Student: The target is DUF1707 domain-containing protein: MNDDFENQTGPKGRARILERLDKMVTLGRVTETEAARLRAAADMDQFDDAVRSIRVRHAGARLDAAVEGGQMTQEEADAYLERLGKGEHPRSLRTHLSKLHPRSHT

The starting antibody Fv is: VH: EVQLLESGGGLVQPGGSLRLSCAASGFTISTYFVSWVRQAPGKGLEWVSAIERYLKVTYYADSVKGRFTISRDNSKNTLYLQMNSLRAEDTAVYYCAKDISYSGKGIFWGQGTLVTVSS VL: DIVMTQSPDSLAVSLGERATINCKSSQSLFSGDYGKNALAWYQQKPGQPPKLLIYWASKRASGVPDRFSGSGSGTDFTLTISSLQAEDVAVYYCQQYFDPPYTFGQGTKVEIK

Computed backbone of the complex, before any changes:
């Protein structure tokens, strides 16, 4: 599942996200409340916080699957989400997770 | 062991203020979406407020917007609900709840604290 | 706000018989991120906090007896108690956790006939 917000930084990135926002809501990728918060953001800091909240929710779905499938522990998933919620870049976190939990197969 | 312990309830006059506390143990409160839910005597459950995990993003029911403020002190592992301009209809048992995790694990409610708003 | 409507408001069922509670939401609860409906069912007995029974519309929480099951999708959901026991006398609530505020249904009181 791709990160809907990848490489969308600064005022140009905000404009691109806002342009696609109605479609993201229709697809169930963003909720009505999340969309309203993105549109209402007074500055880039509020906008970036709103985006980060959505990224934490999206990552949670992937991490639930990984924990249920035995690819990681709940504690590891919680640590990932904490770092993401503090603003750590998703690419950096994906590299870290791959290192800790090589894909298993049987 | 996971525990949530609410406190700060009591009798207060209309127009008054109270601050509710919810002390978490056995887990880190900032890693979960945590909520206040209330129940008036003989009535159903009403979701009141929540704060996003890791973030200071807050949510409120329309019935309390502008009067109640949710906050979290990570150093004390405690959730708060500051209630101002209290009304008789705010009379309820107030629960804090650790919201459903993405795997369904860790759903937990505290025992509740009673707030009575009466002359 | 997503409005949650339960029916019936109260229900009397003989021991060992089937109890059925319906919950309707004012909009779809289907989460594209999870591929699941963000709907929970709770049981509340007098003097106790609510207890989670079902999450994601159909998944039983840990320790919940097999007689409890959830079904439905989109806007229409059902909690079924296949063989009512005396300890199942309680009020049952549905809750959506799709979009804040995370609203509850008004509750359904289940009694022994």
């Amino acid at each position: 599942m791709n990160d809907d917000f990848e490489n969308q930084t600064g005022p140009k990135g905000r404009a691109r996200i806002l342009e696609r926002l109605d479609k993201m809501v229709t697809l169930g990728r963003v909720t009505e409340t999340e969309a309203a918060r993105l549109r209402a953001a007074a500055d880039m800091d509020q906008f970036d916080d709103a985006v980060r909240s959505i990224r934490v929710r999206h990552a949670g779905a992937r991490l639930d699957a990984a924990v249920e499938g035995g690819q990681m522990t709940q504690e590891e998933a919680d640590a990932y989400l904490e770092r993401l919620g503090k603003g750590e870049h998703p690419r950096s976190l994906r590299t870290h997770l791959s290192k800790l939990h090589p894909r298993s197969h049987t | 062991e996971v525990q949530l312990l609410e406190s700060g309830g009591g009798l207060v006059q209309p127009g008054g203020s109270l601050r509710l506390s919810c002390a978490a143990s056995g887990f880190t409160i900032s890693t979960y979406f945590v909520s206040w839910v209330r129940q008036a005597p003989g009535k159903g459950l009403e979701w009141v407020s929540a704060i996003e995990r890791y973030l200071k993003v807050t949510y409120y029911a329309d019935s309390v917007k502008g009067r109640f403020t949710i906050s979290r002190d990570n150093s004390k592992n405690t959730l708060y609900l500051q209630m101002n301009s209290l009304r008789a209809e705010d009379t309820a048992v107030y629960y804090c709840a650790k919201d459903i995790s993405y795997s369904g694990k860790g759903i937990f409610w505290g025992q509740g604290t009673l707030v009575t708003v009466s002359s | 706000d997503i409005v949650m409507t339960q029916s019936p408001d109260s229900l009397a069922v003989s021991l060992g018989e089937r109890a059925t509670i319906n919950c309707k939401s004012s909009q779809s609860l289907f989460s594209g991120d999870y591929g699941k409906n963000a709907l929970a069912w709770y049981q509340q007995k007098p003097g106790q906090p609510p207890k989670l029974l079902i999450y994601w519309a159909s998944k039983r929480a840990s320790g919940v007896p097999d007689r409890f099951s959830g079904s439905g999708s989109g806007t229409d959901f059902t909690l079924t108690i296949s063989s009512l026991q005396a300890e199942d006398v309680a009020v049952y609530y549905c809750q959506q956790y799709f979009d804040p505020p995370y609203t509850f249904g008004q509750g359904t009181k289940v009694e022994i006939k």

Tutor: All structures and effects on binding here are computer predictions, not measurements.

Student: Numbering sequentially along each chain, round one makes Y102I in the heavy chain (HC) and D33E in the light chain (LC). HC Y102 rests on target R57 and G60, while LC D33 forms salt bridges with target R29 and R57 and a hydrogen bond with H58. What happens?

Tutor: The modelled interaction is about unchanged, so the starting design remains the parent, the one we build on. HC I102 meets target D64 instead, and LC E33 keeps only the R29 bridge and packing against H58.

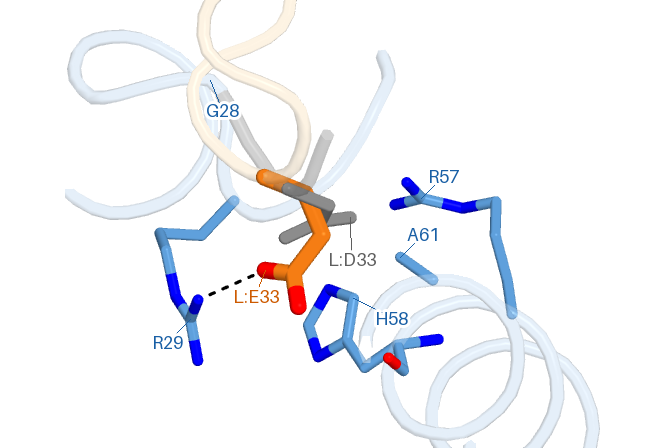
LC D33E is shown with the old side chain gray, the new one orange, and target residues including R29, R57 and H58 blue. The close-ups each come from a single predicted structure, whose polar contacts are dashed; the text follows the consensus of the predictions, so the two can differ.

Student: What about LC D33L, at that same salt-bridging aspartate, with HC F33N, where the phenylalanine has no stable target contact?

Tutor: The modelled interaction gets much stronger, and this becomes the parent. LC L33 lies against target R29, R57, H58 and A61, while HC N33 stays out of contact. Arginines have long hydrocarbon stems, so this patch may suit a nonpolar partner, though either substitution could be responsible.

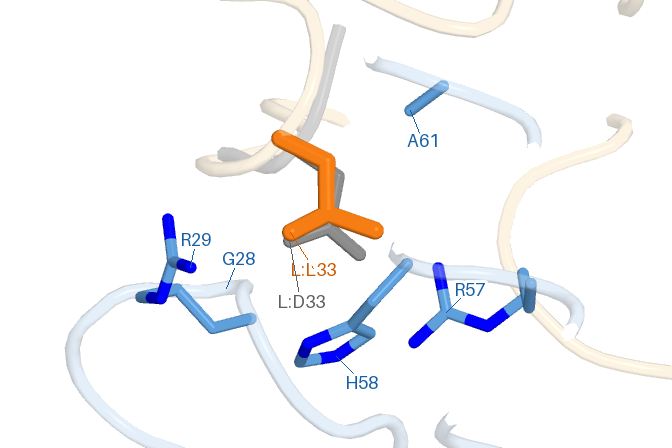
LC D33L is shown among target R29, R57, H58 and A61.

Student: Next come HC Y54F and LC L33F. The tyrosine touches target V56, D78, L81 and E82 and hydrogen-bonds to D78; the leucine occupies the patch you just described.

Tutor: The modelled interaction holds level, and the parent stays. HC F54 lacks the hydroxyl for that bond but still covers D78, L81 and E82. LC F33 contacts target R29, H58 and A61. Retained packing may be enough at both sites.

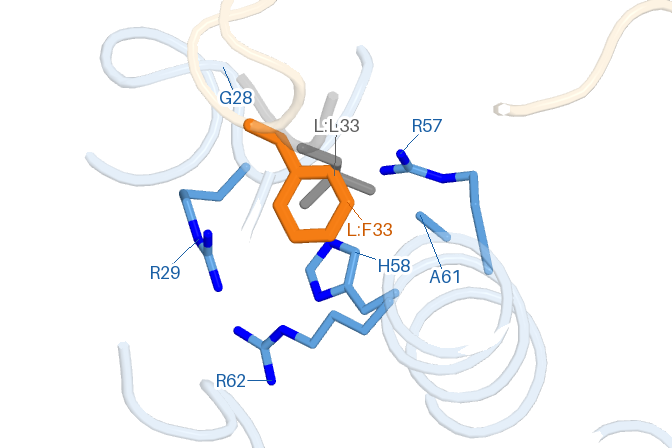
LC L33F is shown near target G28, R29, H58 and A61.

Student: And HC R53Y with HC S103P? The arginine forms a salt bridge with target D64, and the serine has no lasting contact.

Tutor: That weakens the modelled interaction. The binder shifts, HC Y53 settles against target V56, L81, E82 and G85, and HC T31 and Y54 lose target D78. The new packing apparently cannot replace the polar contacts given up.

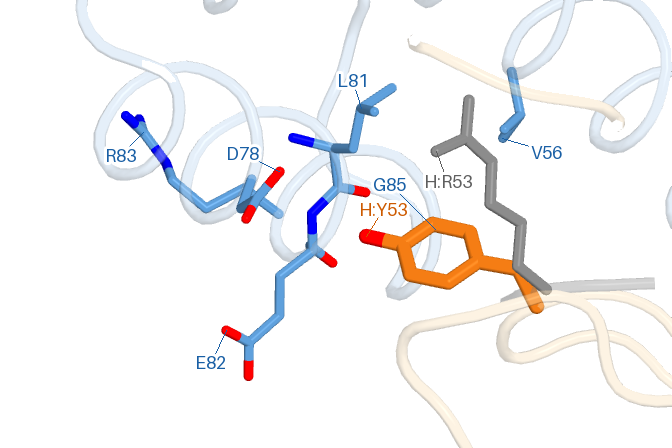
HC R53Y is shown near target V56, L81, E82 and G85, with the old binder overlaid on the new pose.

Student: Suppose HC S103P comes with HC Y102M, whose tyrosine lies against target D64 in this parent?

Tutor: There is little change in the modelled interaction, so neither is kept. Neither new residue holds a target contact. Proline seems tolerated, which points to HC R53Y as the likelier problem in the previous round.

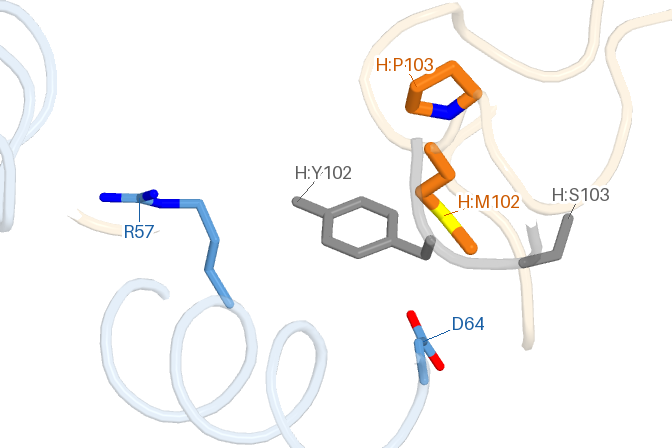
HC Y102M and S103P are shown with target R57 and D64.

Student: Round six pairs HC R53Q, at the arginine bridging to target D64, with LC F30R, where the phenylalanine grazes target G28.

Tutor: The modelled interaction gets much weaker. HC Q53 rests on target V56, LC R30 finds no steady partner, and HC Y54 loses its hydrogen bond to target D78. Removing a positive charge near that acidic surface may hurt, but the two effects cannot be separated.

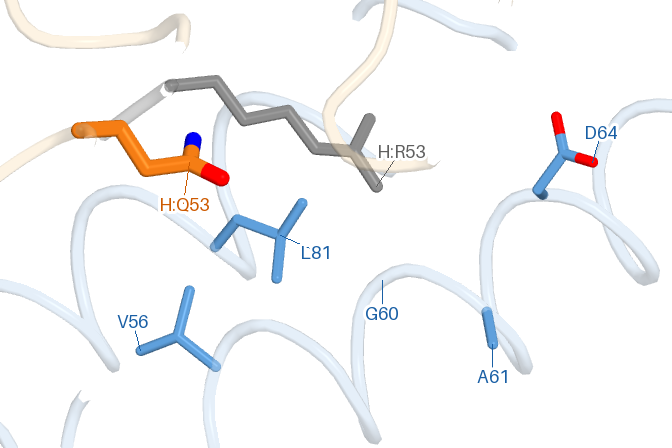
HC R53Q is shown with target V56, D64 and L81.

Student: What of HC S103R and LC G32V? The serine is unengaged, and the glycine shares a backbone hydrogen bond with target G28.

Tutor: Together they strengthen the modelled interaction and give a new parent. HC R103 reaches target Q74 and forms a salt bridge with D78, while LC V32 trades the backbone bond for packing on G28. The charge pair and the added nonpolar surface could both contribute.

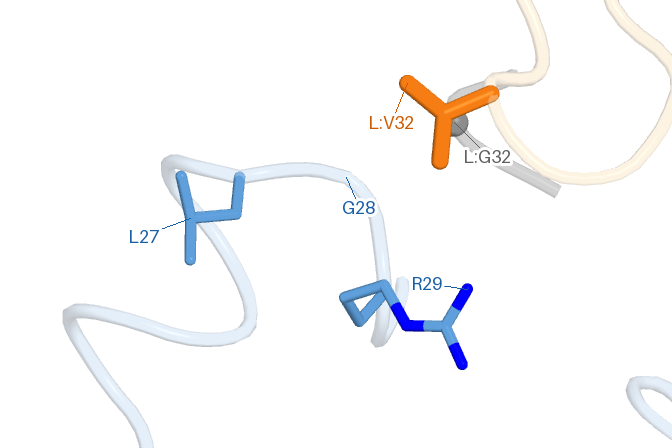
LC G32V is shown beside target L27, G28 and R29.

Student: Then HC R103T replaces that partner of target Q74 and D78, alongside HC R53Y. HC R53 now only brushes target V56, G60 and L81.

Tutor: The modelled interaction weakens, and the binder repositions. HC Y53 lies on V56 and L81, HC T103 just reaches target D64, and HC Y54 loses contacts with target D78, L81 and E82. Giving up two positive charges beside an acidic helix is a plausible cause.

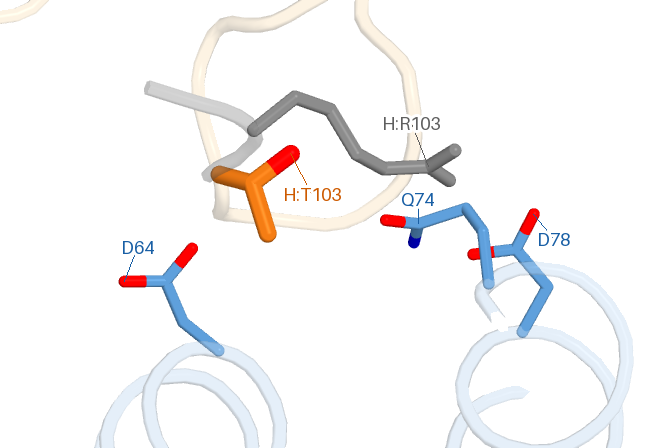
HC R103T is shown with target D64, Q74 and D78.

Student: How about HC T31N and HC L55T? The threonine touches target D78, and the leucine spans target R52, S53, V56 and G85.

Tutor: They leave the modelled interaction much as it is, and the parent stands. HC N31 adds a hydrogen bond to D78, while HC T55 keeps only V56. A gain may offset a loss, or both may matter little.

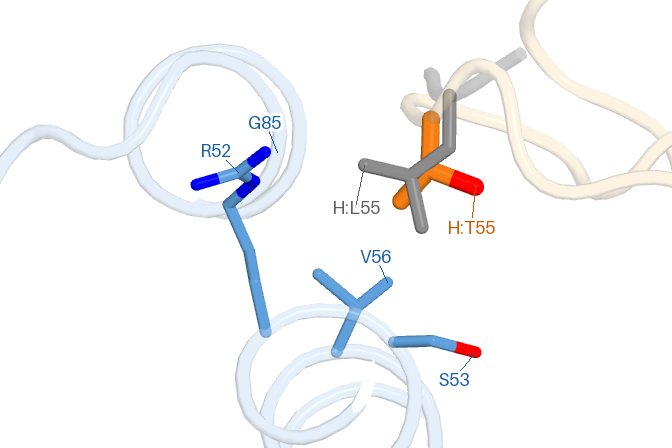
HC L55T is shown among target R52, S53, V56 and G85.

Student: Round ten makes HC Y59F and LC Y34R. HC Y59 sits against target T33 and R37; LC Y34 touches target A61 and D64, hydrogen-bonding to the latter.

Tutor: A much weaker modelled interaction results. HC F59 loses its contacts, although LC R34 keeps A61 and forms a salt bridge with D64. The bond from HC Y54 to target D78 also disappears. Either tyrosine may be important, and a new salt bridge is no guarantee of improvement.

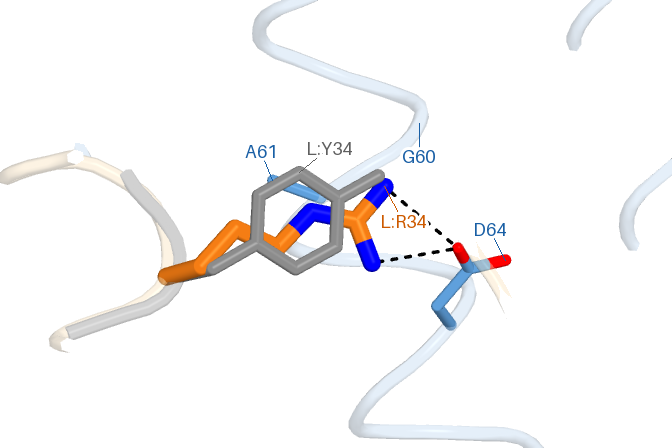
LC Y34R is shown beside target G60, A61 and D64.

Student: What do LC V32R and LC L33G do? The valine rests on target G28, and the leucine on target R57 and H58.

Tutor: They make the modelled interaction weaker. LC R32 keeps G28 and hydrogen-bonds to the backbone of target L27, but LC G33 merely skims target A61. Glycine has no side chain to replace the leucine's packing, which probably outweighs the added bond.

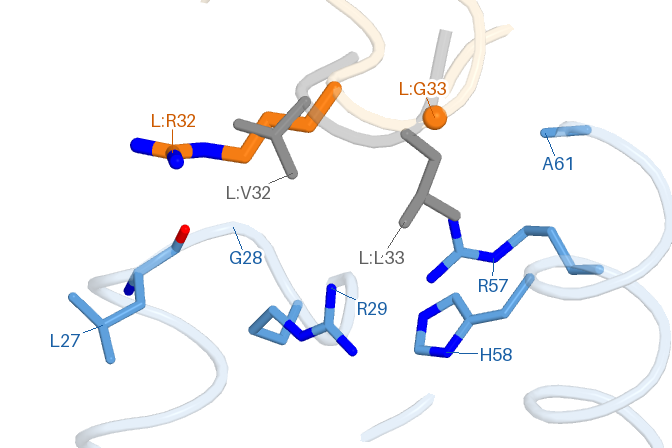
LC V32R and L33G are shown with target L27, G28, R57, H58 and A61.

Student: Next are HC Y59G, at the tyrosine against target T33 and R37, and LC K59N, at a lysine paired with target E68.

Tutor: The modelled interaction gets weaker. Neither replacement keeps a stable contact, so the cost could lie in the lost ring packing, the lost salt bridge or both.

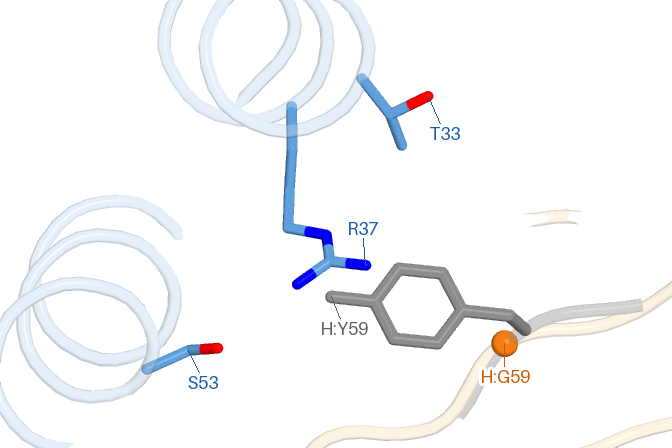
HC Y59G is shown with target T33, R37 and S53.

Student: And HC R53K with LC F98Y? The arginine lightly touches target V56, G60 and L81, as the phenylalanine does target T31.

Tutor: The modelled interaction is essentially the same, so the parent is retained. HC K53 grazes L81, and LC Y98 grazes target G28 and T31. Lysine, unlike tyrosine or glutamine, preserves the positive charge, which may be why it is tolerated.

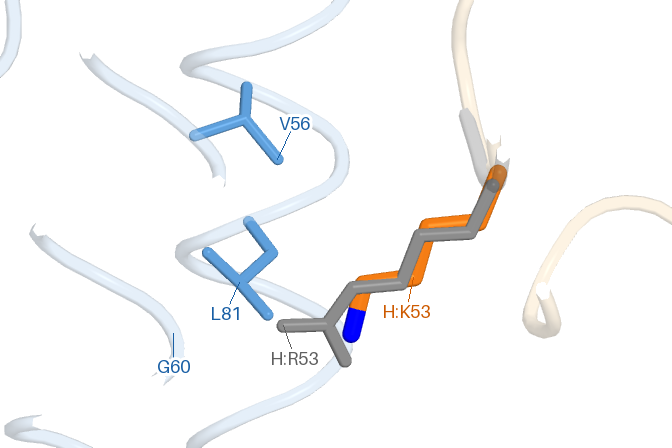
HC R53K is shown near target V56, G60 and L81.

Student: What if HC T31D accompanies LC L33F? The threonine contacts target D78, and the leucine target R57 and H58.

Tutor: Then the modelled interaction weakens. HC D31 puts a negative charge beside D78, and LC F33 lies on target R29 and H58. Repulsion is the likelier cause, since asparagine at HC 31 and phenylalanine at LC 33 appear tolerated in other pairings.

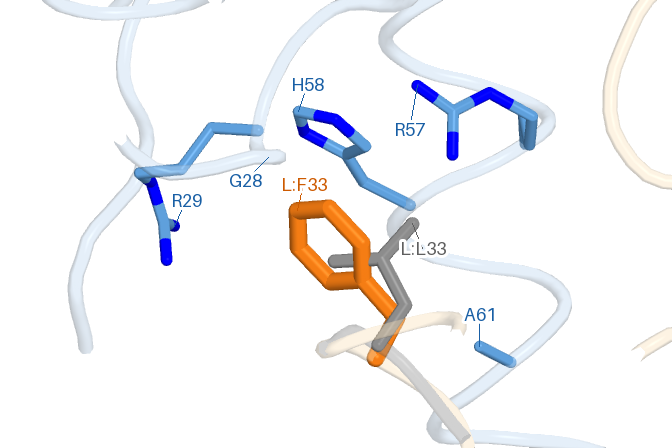
LC L33F is shown with target R29, R57 and H58.

Student: Now take HC T58Y and HC Y59V. The threonine's backbone hydrogen-bonds to target R37, and the tyrosine leans on target T33 and R37.

Tutor: The modelled interaction comes out weaker, with neither new residue steadily touching the target. Every round replacing HC Y59 fares worse, suggesting that tyrosine suits this site, though it never changes alone.

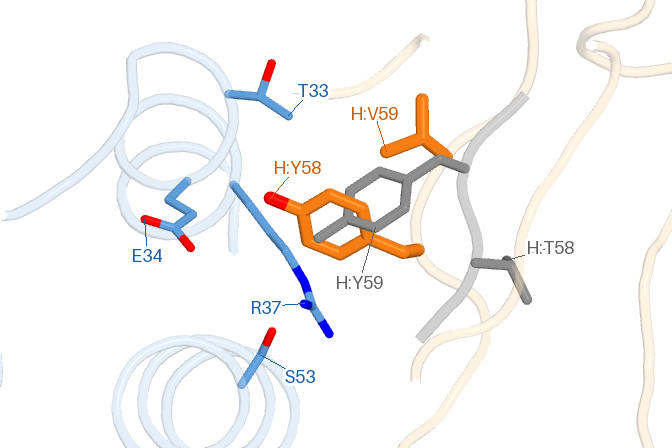
HC T58Y and Y59V are shown near target T33, E34 and R37.

Student: What about HC L55V and LC P100A? The leucine covers target R52, S53, V56 and G85; the proline touches target T33 and bonds to it through its backbone.

Tutor: The modelled interaction gets stronger, and both are carried forward. HC V55 keeps S53, V56 and G85, and LC A100 keeps the backbone bond. HC Y54 gains packing on V56, and LC D99 a hydrogen bond to the backbone of target E32. Smaller residues may let their neighbours settle closer, though neither substitution can be credited alone.

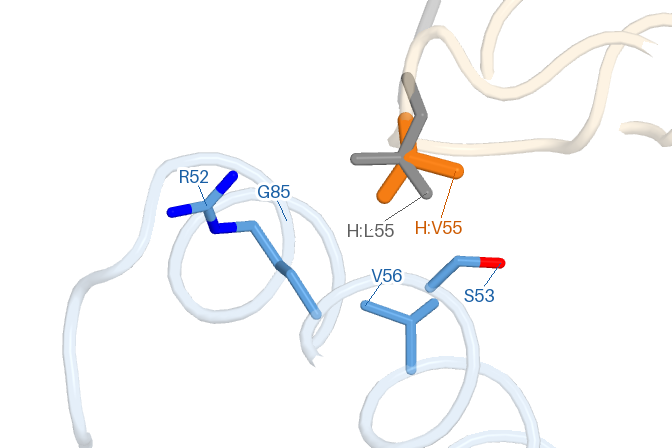
HC L55V is shown among target R52, S53, V56 and G85.

Student: Which design is best overall?

Tutor: That one, with a much stronger modelled interaction than the start. It carries HC F33N, L55V and S103R, plus LC G32V, D33L and P100A: VH: EVQLLESGGGLVQPGGSLRLSCAASGFTISTYNVSWVRQAPGKGLEWVSAIERYVKVTYYADSVKGRFTISRDNSKNTLYLQMNSLRAEDTAVYYCAKDISYRGKGIFWGQGTLVTVSS VL: DIVMTQSPDSLAVSLGERATINCKSSQSLFSVLYGKNALAWYQQKPGQPPKLLIYWASKRASGVPDRFSGSGSGTDFTLTISSLQAEDVAVYYCQQYFDAPYTFGQGTKVEIK

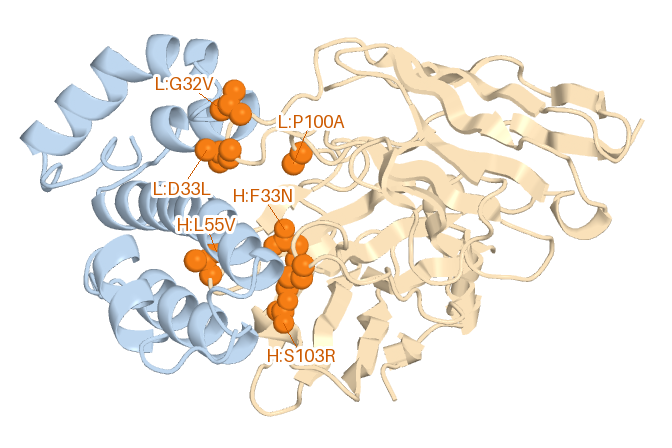
The final complex is shown with the target pale blue, the binder pale orange, and side chains that differ from the start as orange spheres.

Student: So what does this target want from a binder?

Tutor: The predictions favor positive side chains at HC 53 and 103, facing target D64 and D78, with tyrosines at LC 34 and HC 54 hydrogen-bonding to those same acids, although phenylalanine seems tolerated at HC 54. They favor nonpolar packing from LC V32 on target G28, LC L33 on target R57 and H58, and HC V55 on target S53, V56 and G85. Around target T33, they favor keeping HC Y59, with hydrogen bonds supplied by LC D99 and the backbone of LC 100.

They disfavor an acid at HC 31, a neutral residue at HC 53, glycine at LC 33 and replacing HC Y59. Because the substitutions come in pairs, each preference for a single position remains an inference.